# Reading an antibody interface on a YCII-related protein

The target, a YCII-related domain-containing protein from Acetobacteraceae: MPQYVVIAWDGTDAGAPARRLAARPAHLDNVAPMVEAGRLKIGGAIVDEAGGMIGSVCILDVASREELDHWLATDPYVTGKVWQKIEVHPMRIAVQARHG

The starting antibody Fv: VH: DVQLQESGPSLVKPSQTLSLTCSVTGDSISGQFWSWIRKFPGNRLEYMGYVHSEELIFYNPSLKSRISITRDTSKNQYYLDLNSVTTEDTATYYCANLSKDYWGQGTLVTVSA VL: DIVLTQSPATLSVTPGNSVSLSCRASQSIFDNLHWYQQKSHESPRLLIKFASTLVSGIPSRFSGSGSGTDFTLSINSVETEDFGMYFCQQSYTRLRTFGGGTKLEIK

The predicted pose of the binder on its target:
């Protein structure tokens, strides 16, 4: 099963936090099937030193890169212009804490 | 071992609210997706929705104005409320956790005057 | 809504013969297709997850294949305990949907 890390960065403009806040409920709804399936292994916000959200990291199993690309094309954080820069890298989890 | 048990009335009158409880033993309901699924006469299965947390609830759009799924982590239970029922809501109702393949035994609810 | 179409609706088979059951999705769901068995008066039981992964404890005569829109459940050498209903179910969207089922019955 291919594994990927998605590292996504929010915009740096003054409106970026508001865009994330507005899109977050729909984003959580969109990732829920992958969370339930155990395919979104880790999802979280990247924070600055003050605790403000400035990006996201997702580590996930998918059937193919095509499935991942479809998700990224349709995710509310993409369509709502929350994520301005997205990196996708194939990866392999080597160690993981028991609780996750 | 994990067990799910549906409980509630087996007969409900039209226009009333169908209320069911799923009691879960052997696992905590926190941090997992808990679903309601019903099977109509004629073997058609319908996914009704899930609860995971207050931020992560889903209802089938065909039921959205009538359905509520809630949970009580202190009792390790979750609930189905289906308002304004008609005879078309007659079905066997299952509580389930699909990712773990946990299912209750099912409870037949008949909607009849 | 993603519609799952199962065929045939009924499949009559002599024990010992092999069968294949079809499930077709109305749009690509990649590998997000699962197969359930439900016998009379029982709850559904998961056989195959993610198109082709055999669930622990399920006999190896069961197998699944396919991706995208076309999926197949195969039963090698059907045994008498295999008779019952078979459903496919997709988990690609929050609204899970089920196929209409295939009844496997003795010929």
């Amino acid at each position: 099963m291919p594994q990927y890390v998605v590292i996504a960065w929010d915009g740096t403009d003054a409106g970026a936090p508001a865009r994330r806040l507005a899109a977050r409920p729909a984003h959580l709804d969109n990732v829920a099937p992958m969370v339930e399936a155990g395919r979104l292994k880790i999802g979280g916000a990247i924070v600055d030193e003050a605790g403000g959200m400035i990006g996201s990291v997702c580590i996930l199993d998918v059937a193919s890169r095509e499935e991942l690309d479809h998700w990224l094309a349709t995710d509310p954080y993409v369509t709502g212009k929350v994520w301005q820069k997205i990196e996708v890298h194939p990866m392999r989890i080597a160690v993981q804490a028991r609780h996750g | 071992d994990v067990q799910l048990q549906e409980s509630g009335p087996s007969l409900v009158k039209p226009s009333q609210t169908l209320s069911l409880t799923c009691s879960v033993t052997g696992d905590s309901i926190s941090g997992q997706f808990w679903s309601w699924i019903r099977k109509f006469p004629g073997n058609r299965l319908e996914y009704m929705g899930y609860v995971h947390s207050e931020e992560l609830i889903f209802y089938n759009p065909s039921l959205k104005s009538r359905i509520s799924i809630t949970r009580d982590t202190s009792k390790n239970q979750y609930y189905l409320d289906l308002n304004s029922v008609t005879t078309e809501d007659t079905a066997t109702y299952y509580c389930a956790n699909l990712s773990k393949d946990y299912w209750g035994q099912g409870t037949l609810v008949t909607v009849s005057a | 809504d993603i519609v799952l179409t199962q065929s045939p609706a009924t499949l009559s088979v002599t024990p010992g013969n092999s069968v294949s059951l079809s499930c077709r999705a109305s749009q690509s769901i990649f590998d997000n297709l699962h197969w359930y068995q439900q016998k009379s008066h029982e709850s559904p039981r998961l056989l195959i997850k993610f198109a082709s992964t055999l669930v622990s404890g399920i006999p190896s005569r069961f197998s699944g294949s396919g991706s995208g829109t076309d999926f197949t459940l195969s039963i090698n050498s059907v045994e008498t305990e295999d008779f019952g209903m078979y459903f496919c179910q997709q988990s690609y969207t929050r609204l899970r949907t089920f196929g209409g089922g295939t009844k496997l019955e003795i010929k």

The site is mostly helical, spanning the target's R24 to A37 and E66 to H70, with R39 and A63 in loops. It mixes charged side chains with small nonpolar ones such as A32, P33, V35 and A37. Binder residues are marked HC (heavy chain) or LC (light chain), and unmarked residues belong to the target. Numbering is sequential along each chain.

Each round mutates the current lead, initially the starting Fv, and is compared with it. All structures, and all verdicts on whether binding rises, falls or holds, come from computation rather than measurement.

## CDR-L3, CDR-L1 and CDR-H2

What does HC S30A + LC Y92L + LC R94N do in the first round?

Predicted affinity increases greatly, and this becomes the current lead. In CDR-L3, LC R94 lay against D29 and P33 and formed a salt bridge with D29. The shorter asparagine keeps P33 and hydrogen-bonds to the D29 backbone. LC L92 gives up the tyrosine's hydrogen bond to H70 and only grazes P33 and E67, while HC position 30 has no lasting contact in either form. This round cannot divide the credit among the mutations.

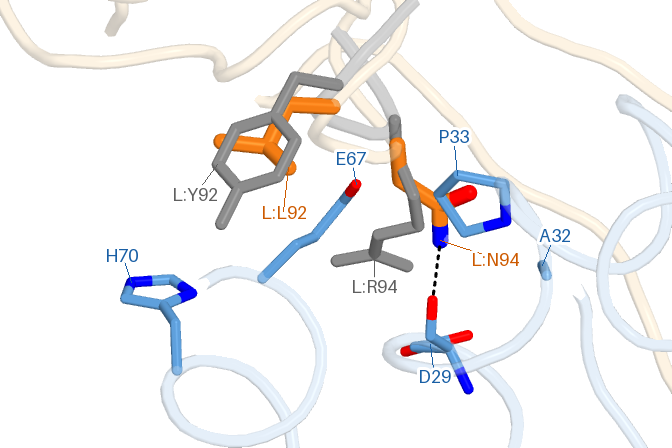
LC R94N and LC Y92L near D29, P33, E67 and H70, with old side chains gray, new ones orange and target residues blue. Dashes in these pictures mark polar contacts in a single prediction; some don't hold up in repeat predictions, and the text doesn't count them.

How does LC D31L + LC R96G fare?

It is a far poorer predicted binder. LC D31 in CDR-L1 pairs with R39 and rests on A63, while LC R96 in CDR-L3 pairs with E36. Neither leucine nor glycine can form a salt bridge, and the variant finds no reliable placement on the target. Removing both charges together is the likely cause.

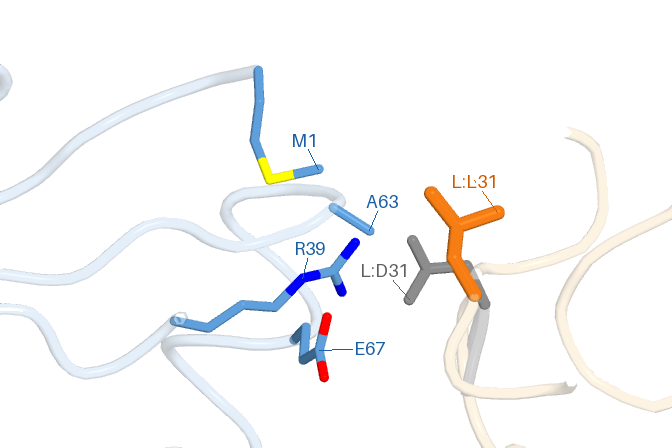
LC D31L near M1, R39, A63 and E67, with the variant overlaid on the earlier design's pose.

What follows from HC H52K + HC L56M in CDR-H2?

The pair brings a predicted gain and is carried forward. HC K52 brushes V35, where histidine made no consistent contact. HC M56 keeps the leucine's contact with A32 but lets go of L28, and LC N94 loosens from P33. These contacts do not explain the gain.

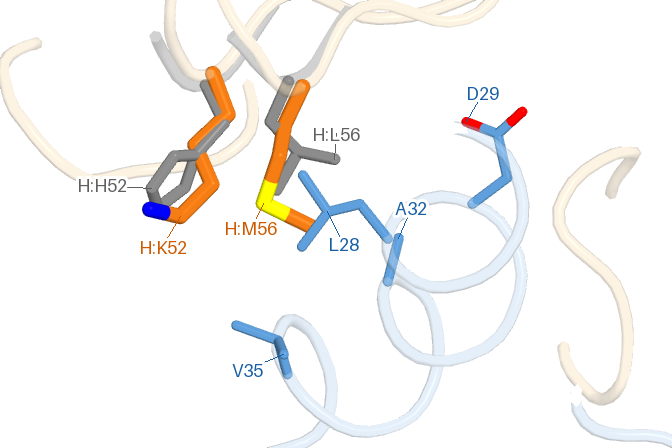
HC L56M and HC H52K beside L28, D29, A32 and V35.

## Around E36, R24 and R39

Where does HC L98N + LC R96N leave the design?

Predicted affinity decreases sharply. In CDR-H3, HC N98 sits closer against E36 than leucine did, but HC S99 loses its contact there. LC N96 no longer engages the target, so the salt bridge to E36 disappears. LC N94 regains P33, yet these neutral contacts seem a poor exchange for the charge pair.

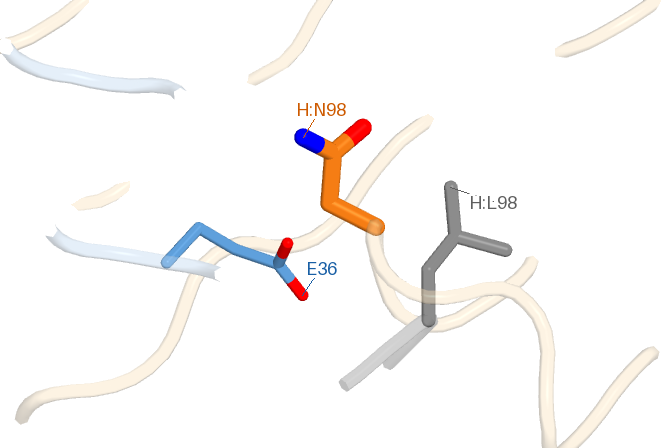
HC L98N beside E36.

What is the effect of HC E55N + LC D31T?

This variant is a poorer predicted binder. HC E55 in CDR-H2 formed a salt bridge with R24, which asparagine leaves unattended. LC T31 drops the bridge to R39 and only skims A63 and E67. Removing the aspartate ends a like-charge approach to E67, and LC N94 returns to P33, but apparently neither compensates.

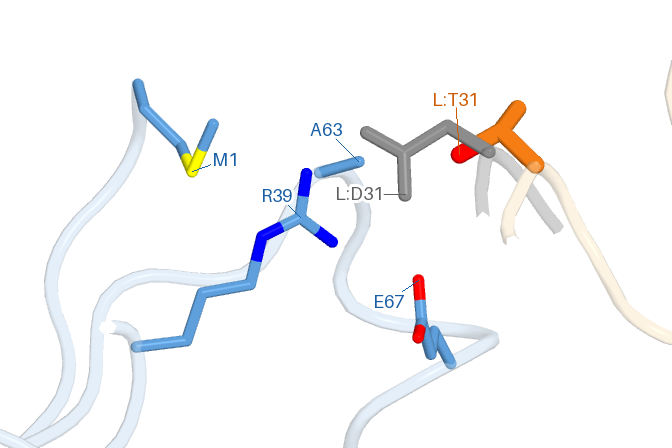
LC D31T near M1, R39, A63 and E67.

What happens with HC F33L + LC F50N?

The result is a large predicted loss. HC F33 in CDR-H1 covers A32, V35 and E36, and LC F50 in CDR-L2 lies on A37 and R39. With both rings gone, no dependable pose emerges. A flat ring can cover small residues and the carbon stems of charged ones, which these smaller replacements probably do less well.

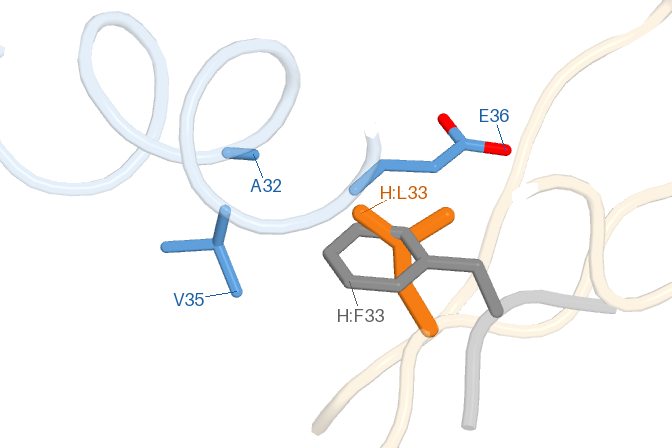
HC F33L beside A32, V35 and E36.

How does HC Y50N perform alone?

It is a better predicted binder and becomes the current lead. This CDR-H2 tyrosine only grazed A32, and the asparagine only grazes E36. The clearer changes are nearby: HC F58 settles against D29, and LC N94 against P33. Removing a bulky, little-used ring may give its neighbors room to fit.

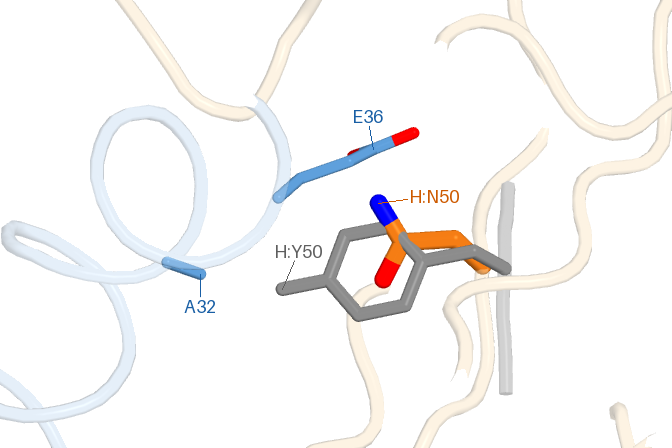
HC Y50N near A32 and E36.

What comes of HC F33I + LC D31G + LC F50V?

Predicted affinity falls steeply, and the model cannot place the variant with confidence. The mutations remove the ring on A32, V35 and E36, the ring on A37 and R39, and the charge partner of R39. Isoleucine and valine are hydrophobic, so that property alone seems insufficient, although the glycine could share the blame.

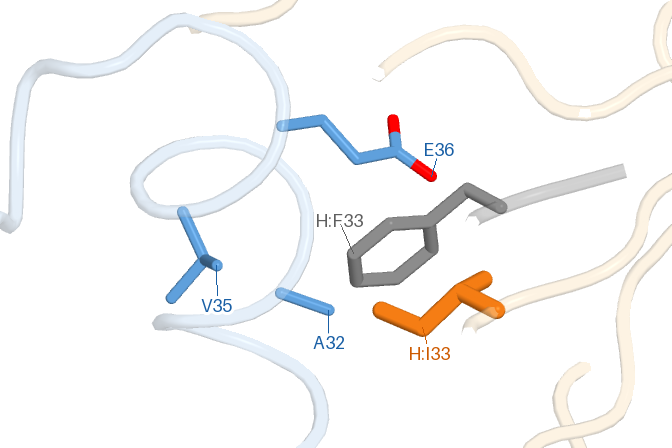
HC F33I beside A32, V35 and E36.

## The light-chain loops, from D29 to H70

What does LC N94R, a return to the starting residue, do?

It makes a much poorer predicted binder. LC N94 hydrogen-bonds to both the side chain and the backbone of D29 and rests on P33. Arginine keeps the backbone bond, adds a salt bridge and spreads over D29, A32 and P33, but HC F58 loses D29. The longer side chain may crowd this spot, though that cannot be the whole story if asparagine also helped in round 1, before HC F58 made that contact. The single mutation does show that asparagine is favored here despite its lack of charge.

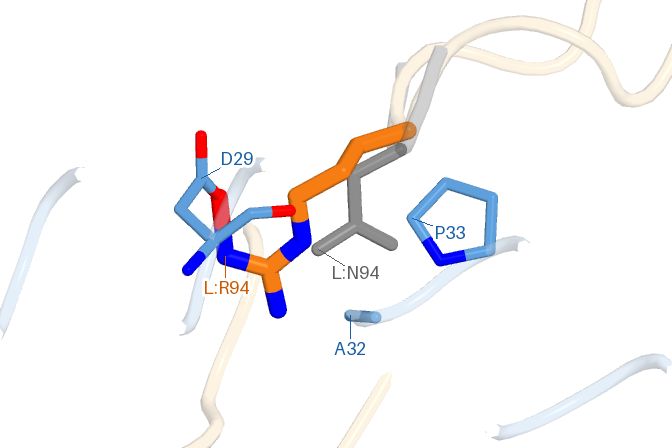
LC N94R beside D29, A32 and P33.

How does LC L92H + LC T93A compare?

It gives a predicted loss. Both CDR-L3 positions touch the target lightly. Histidine stays near P33 and H70 but loses the leucine's slight contact with E67, and alanine grazes P33 as threonine did. LC N94 moves closer onto D29 while HC F58 leaves it, so the cost may be indirect.

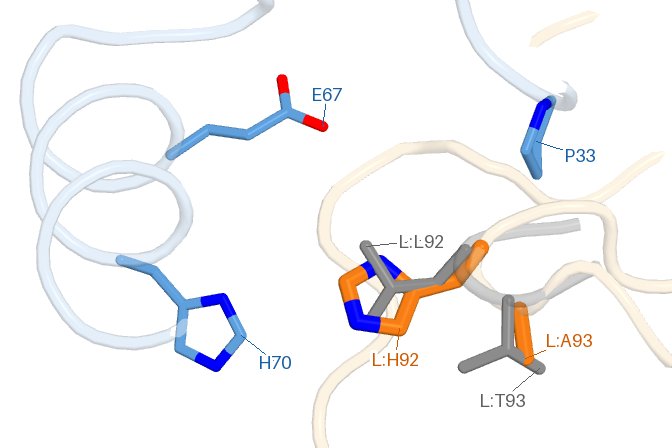
LC L92H and LC T93A near P33, E67 and H70.

What results from HC K52F + LC F50L + LC S91M?

Predicted affinity drops a long way. HC F52 loses the lysine's light touch on V35, and LC L50 leaves A37 and R39. In CDR-L3, LC M91 reaches A37 and makes a backbone hydrogen bond with R39, whereas serine only brushed P33. LC N32 also engages R39, but the LC D31 salt bridge breaks. The new contacts around R39 seem not to replace the original ring and charge pair.

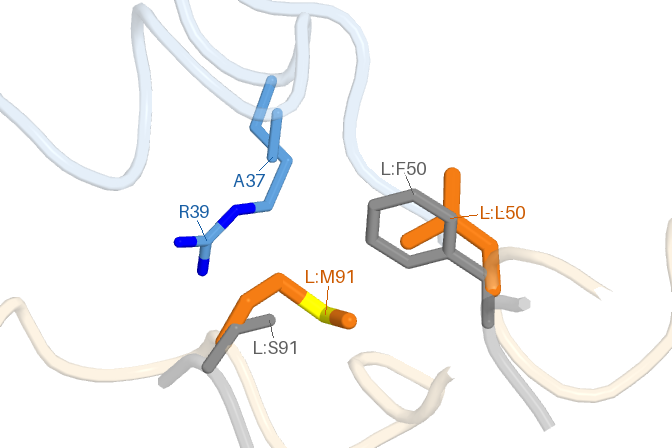
LC S91M and LC F50L beside A37 and R39.

And HC F33T + LC F30L?

The predicted loss is large. HC T33 holds E36 but gives up A32 and V35, while LC L30 in CDR-L1 keeps the phenylalanine's contacts with E66, E67 and H70. The pose shifts, separating HC E55 from R24, HC M56 from A32 and LC D31 from A63. The contacts point toward HC F33T as the cause, though neither mutation is tested alone.

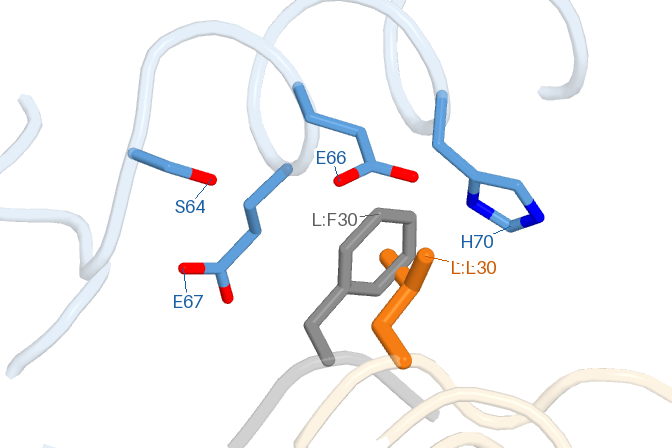
LC F30L near S64, E66, E67 and H70.

## Side chains facing R24, E36 and A37

What does HC E55Q change?

Predicted affinity stays about the same, and the current lead is kept. Glutamine has nearly the shape of glutamate without the charge, so it loses the salt bridge to R24 and merely brushes L28. That bridge therefore looks dispensable. This casts suspicion on LC D31T in round 5, although asparagine at HC 55 need not behave like glutamine.

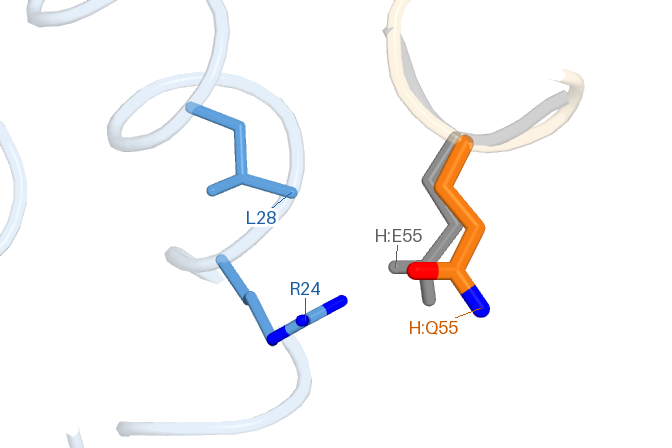
HC E55Q near R24 and L28.

How does HC L98V + LC T93I + LC R96Y turn out?

The combination is a poorer predicted binder. HC V98 and LC I93 keep their predecessors' faint contacts with E36 and P33, respectively. LC Y96 lies against P33 and E36 and hydrogen-bonds to E36, but the salt bridge is gone and HC F58 leaves D29. A neutral hydrogen bond may be an incomplete substitute for the charge.

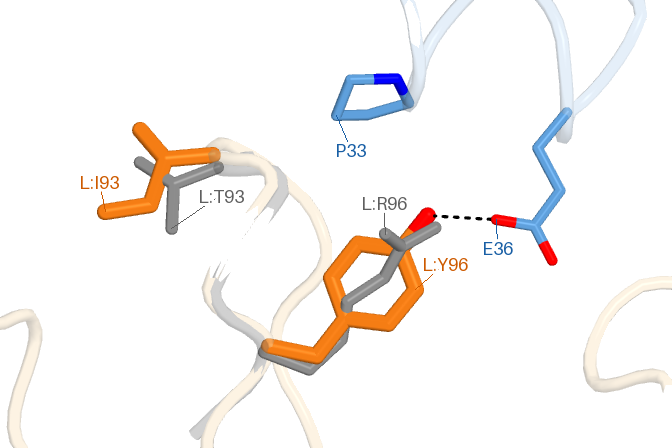
LC R96Y and LC T93I beside P33 and E36.

What does LC R96T do by itself?

Predicted affinity decreases. Short, uncharged threonine makes no lasting contact with the target, and the salt bridge to E36 is lost. With no other mutation involved, this is the clearest evidence for LC R96, and it agrees with the losses in rounds that put glycine, asparagine or tyrosine there.

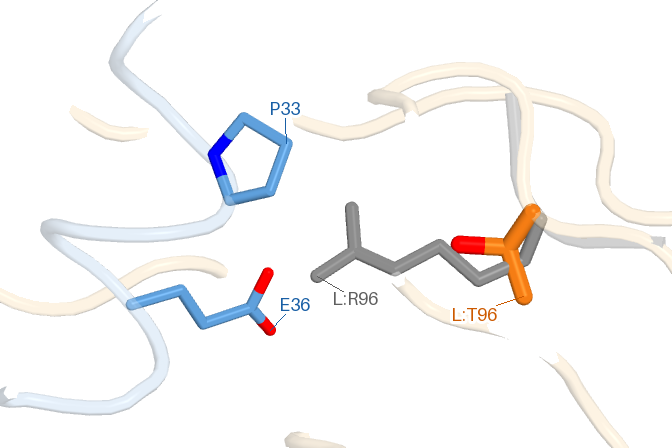
LC R96T near P33 and E36.

What about HC S99N in CDR-H3?

There is neither a clear predicted gain nor a loss, so it is not carried forward. Like serine, asparagine rests on E36, and it adds a hydrogen bond to that residue's backbone. The new bond may only repay the cost of taking a polar group out of water.

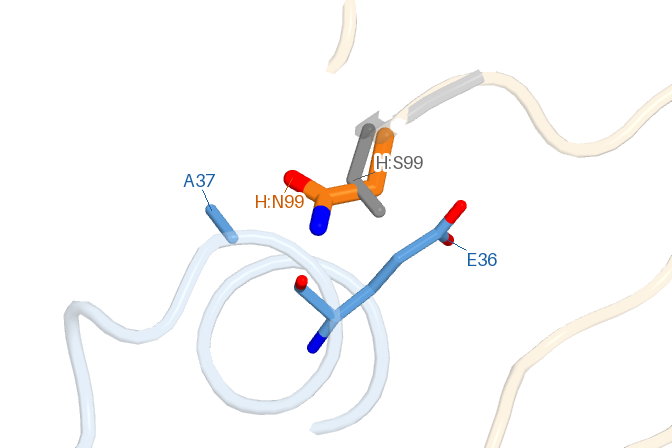
HC S99N beside E36 and A37.

How does LC F50I + LC L92I fare?

It brings a predicted loss. LC I50 leaves A37 and only skims R39, LC I92 keeps just a light touch on P33, and LC D31 slips off A63. Isoleucine probably covers the A37 and R39 patch less well than a ring, though the second mutation may contribute.

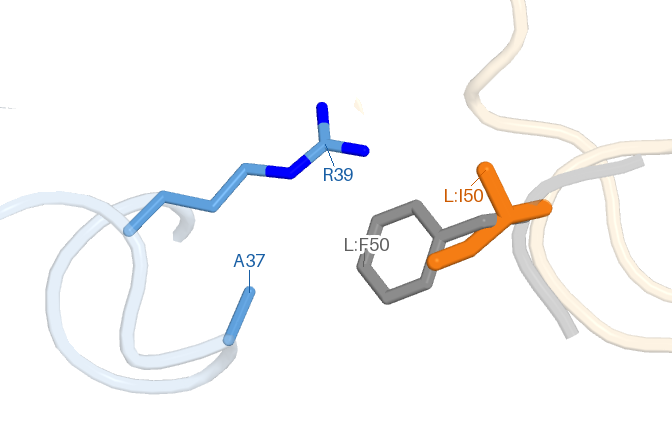
LC F50I beside A37 and R39.

## What this target wants

The best design is the lead from round 7, a far better predicted binder than the start, with a confidently modelled interface. It carries HC S30A + HC Y50N + HC H52K + HC L56M + LC Y92L + LC R94N.

Its sequence: VH: DVQLQESGPSLVKPSQTLSLTCSVTGDSIAGQFWSWIRKFPGNRLEYMGNVKSEEMIFYNPSLKSRISITRDTSKNQYYLDLNSVTTEDTATYYCANLSKDYWGQGTLVTVSA VL: DIVLTQSPATLSVTPGNSVSLSCRASQSIFDNLHWYQQKSHESPRLLIKFASTLVSGIPSRFSGSGSGTDFTLSINSVETEDFGMYFCQQSLTNLRTFGGGTKLEIK

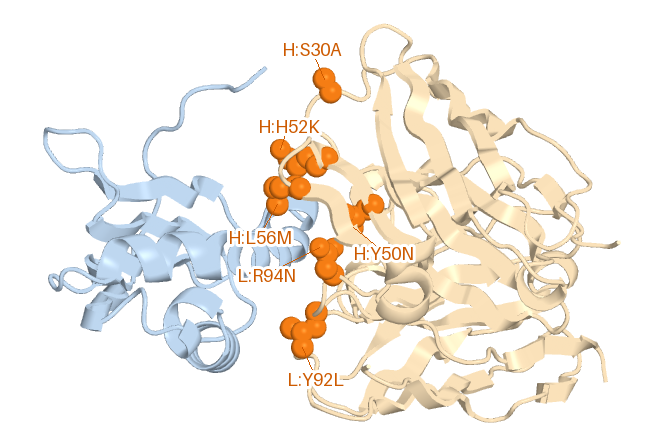
The whole final complex, with the target pale blue, the binder pale orange and side chains that differ from the start as orange spheres.

The predictions favor a long, positive side chain at LC 96 to pair with E36, and a compact amide at LC 94 to hydrogen-bond with D29 beside P33. They prefer asparagine to tyrosine at HC 50, which lets HC F58 reach D29 in the model. Single mutations support each of these choices.

They also favor phenylalanine at HC 33 over A32, V35 and E36, phenylalanine at LC 50 over A37 and R39, and aspartate at LC 31 opposite R39. Every variant replacing one of these fares worse, but always with other mutations present. LC F30 and LC N32 hold the region around E67, and HC M56 rests on A32, though their individual worth is untested. HC 55 tolerates glutamine, and HC 99 tolerates asparagine.

The changes to avoid are arginine at LC 94, a neutral residue at LC 96, and smaller side chains in place of the HC 33 and LC 50 rings. An added salt bridge or hydrogen bond does not by itself promise a predicted gain, particularly when a neighbor loses its contact in exchange.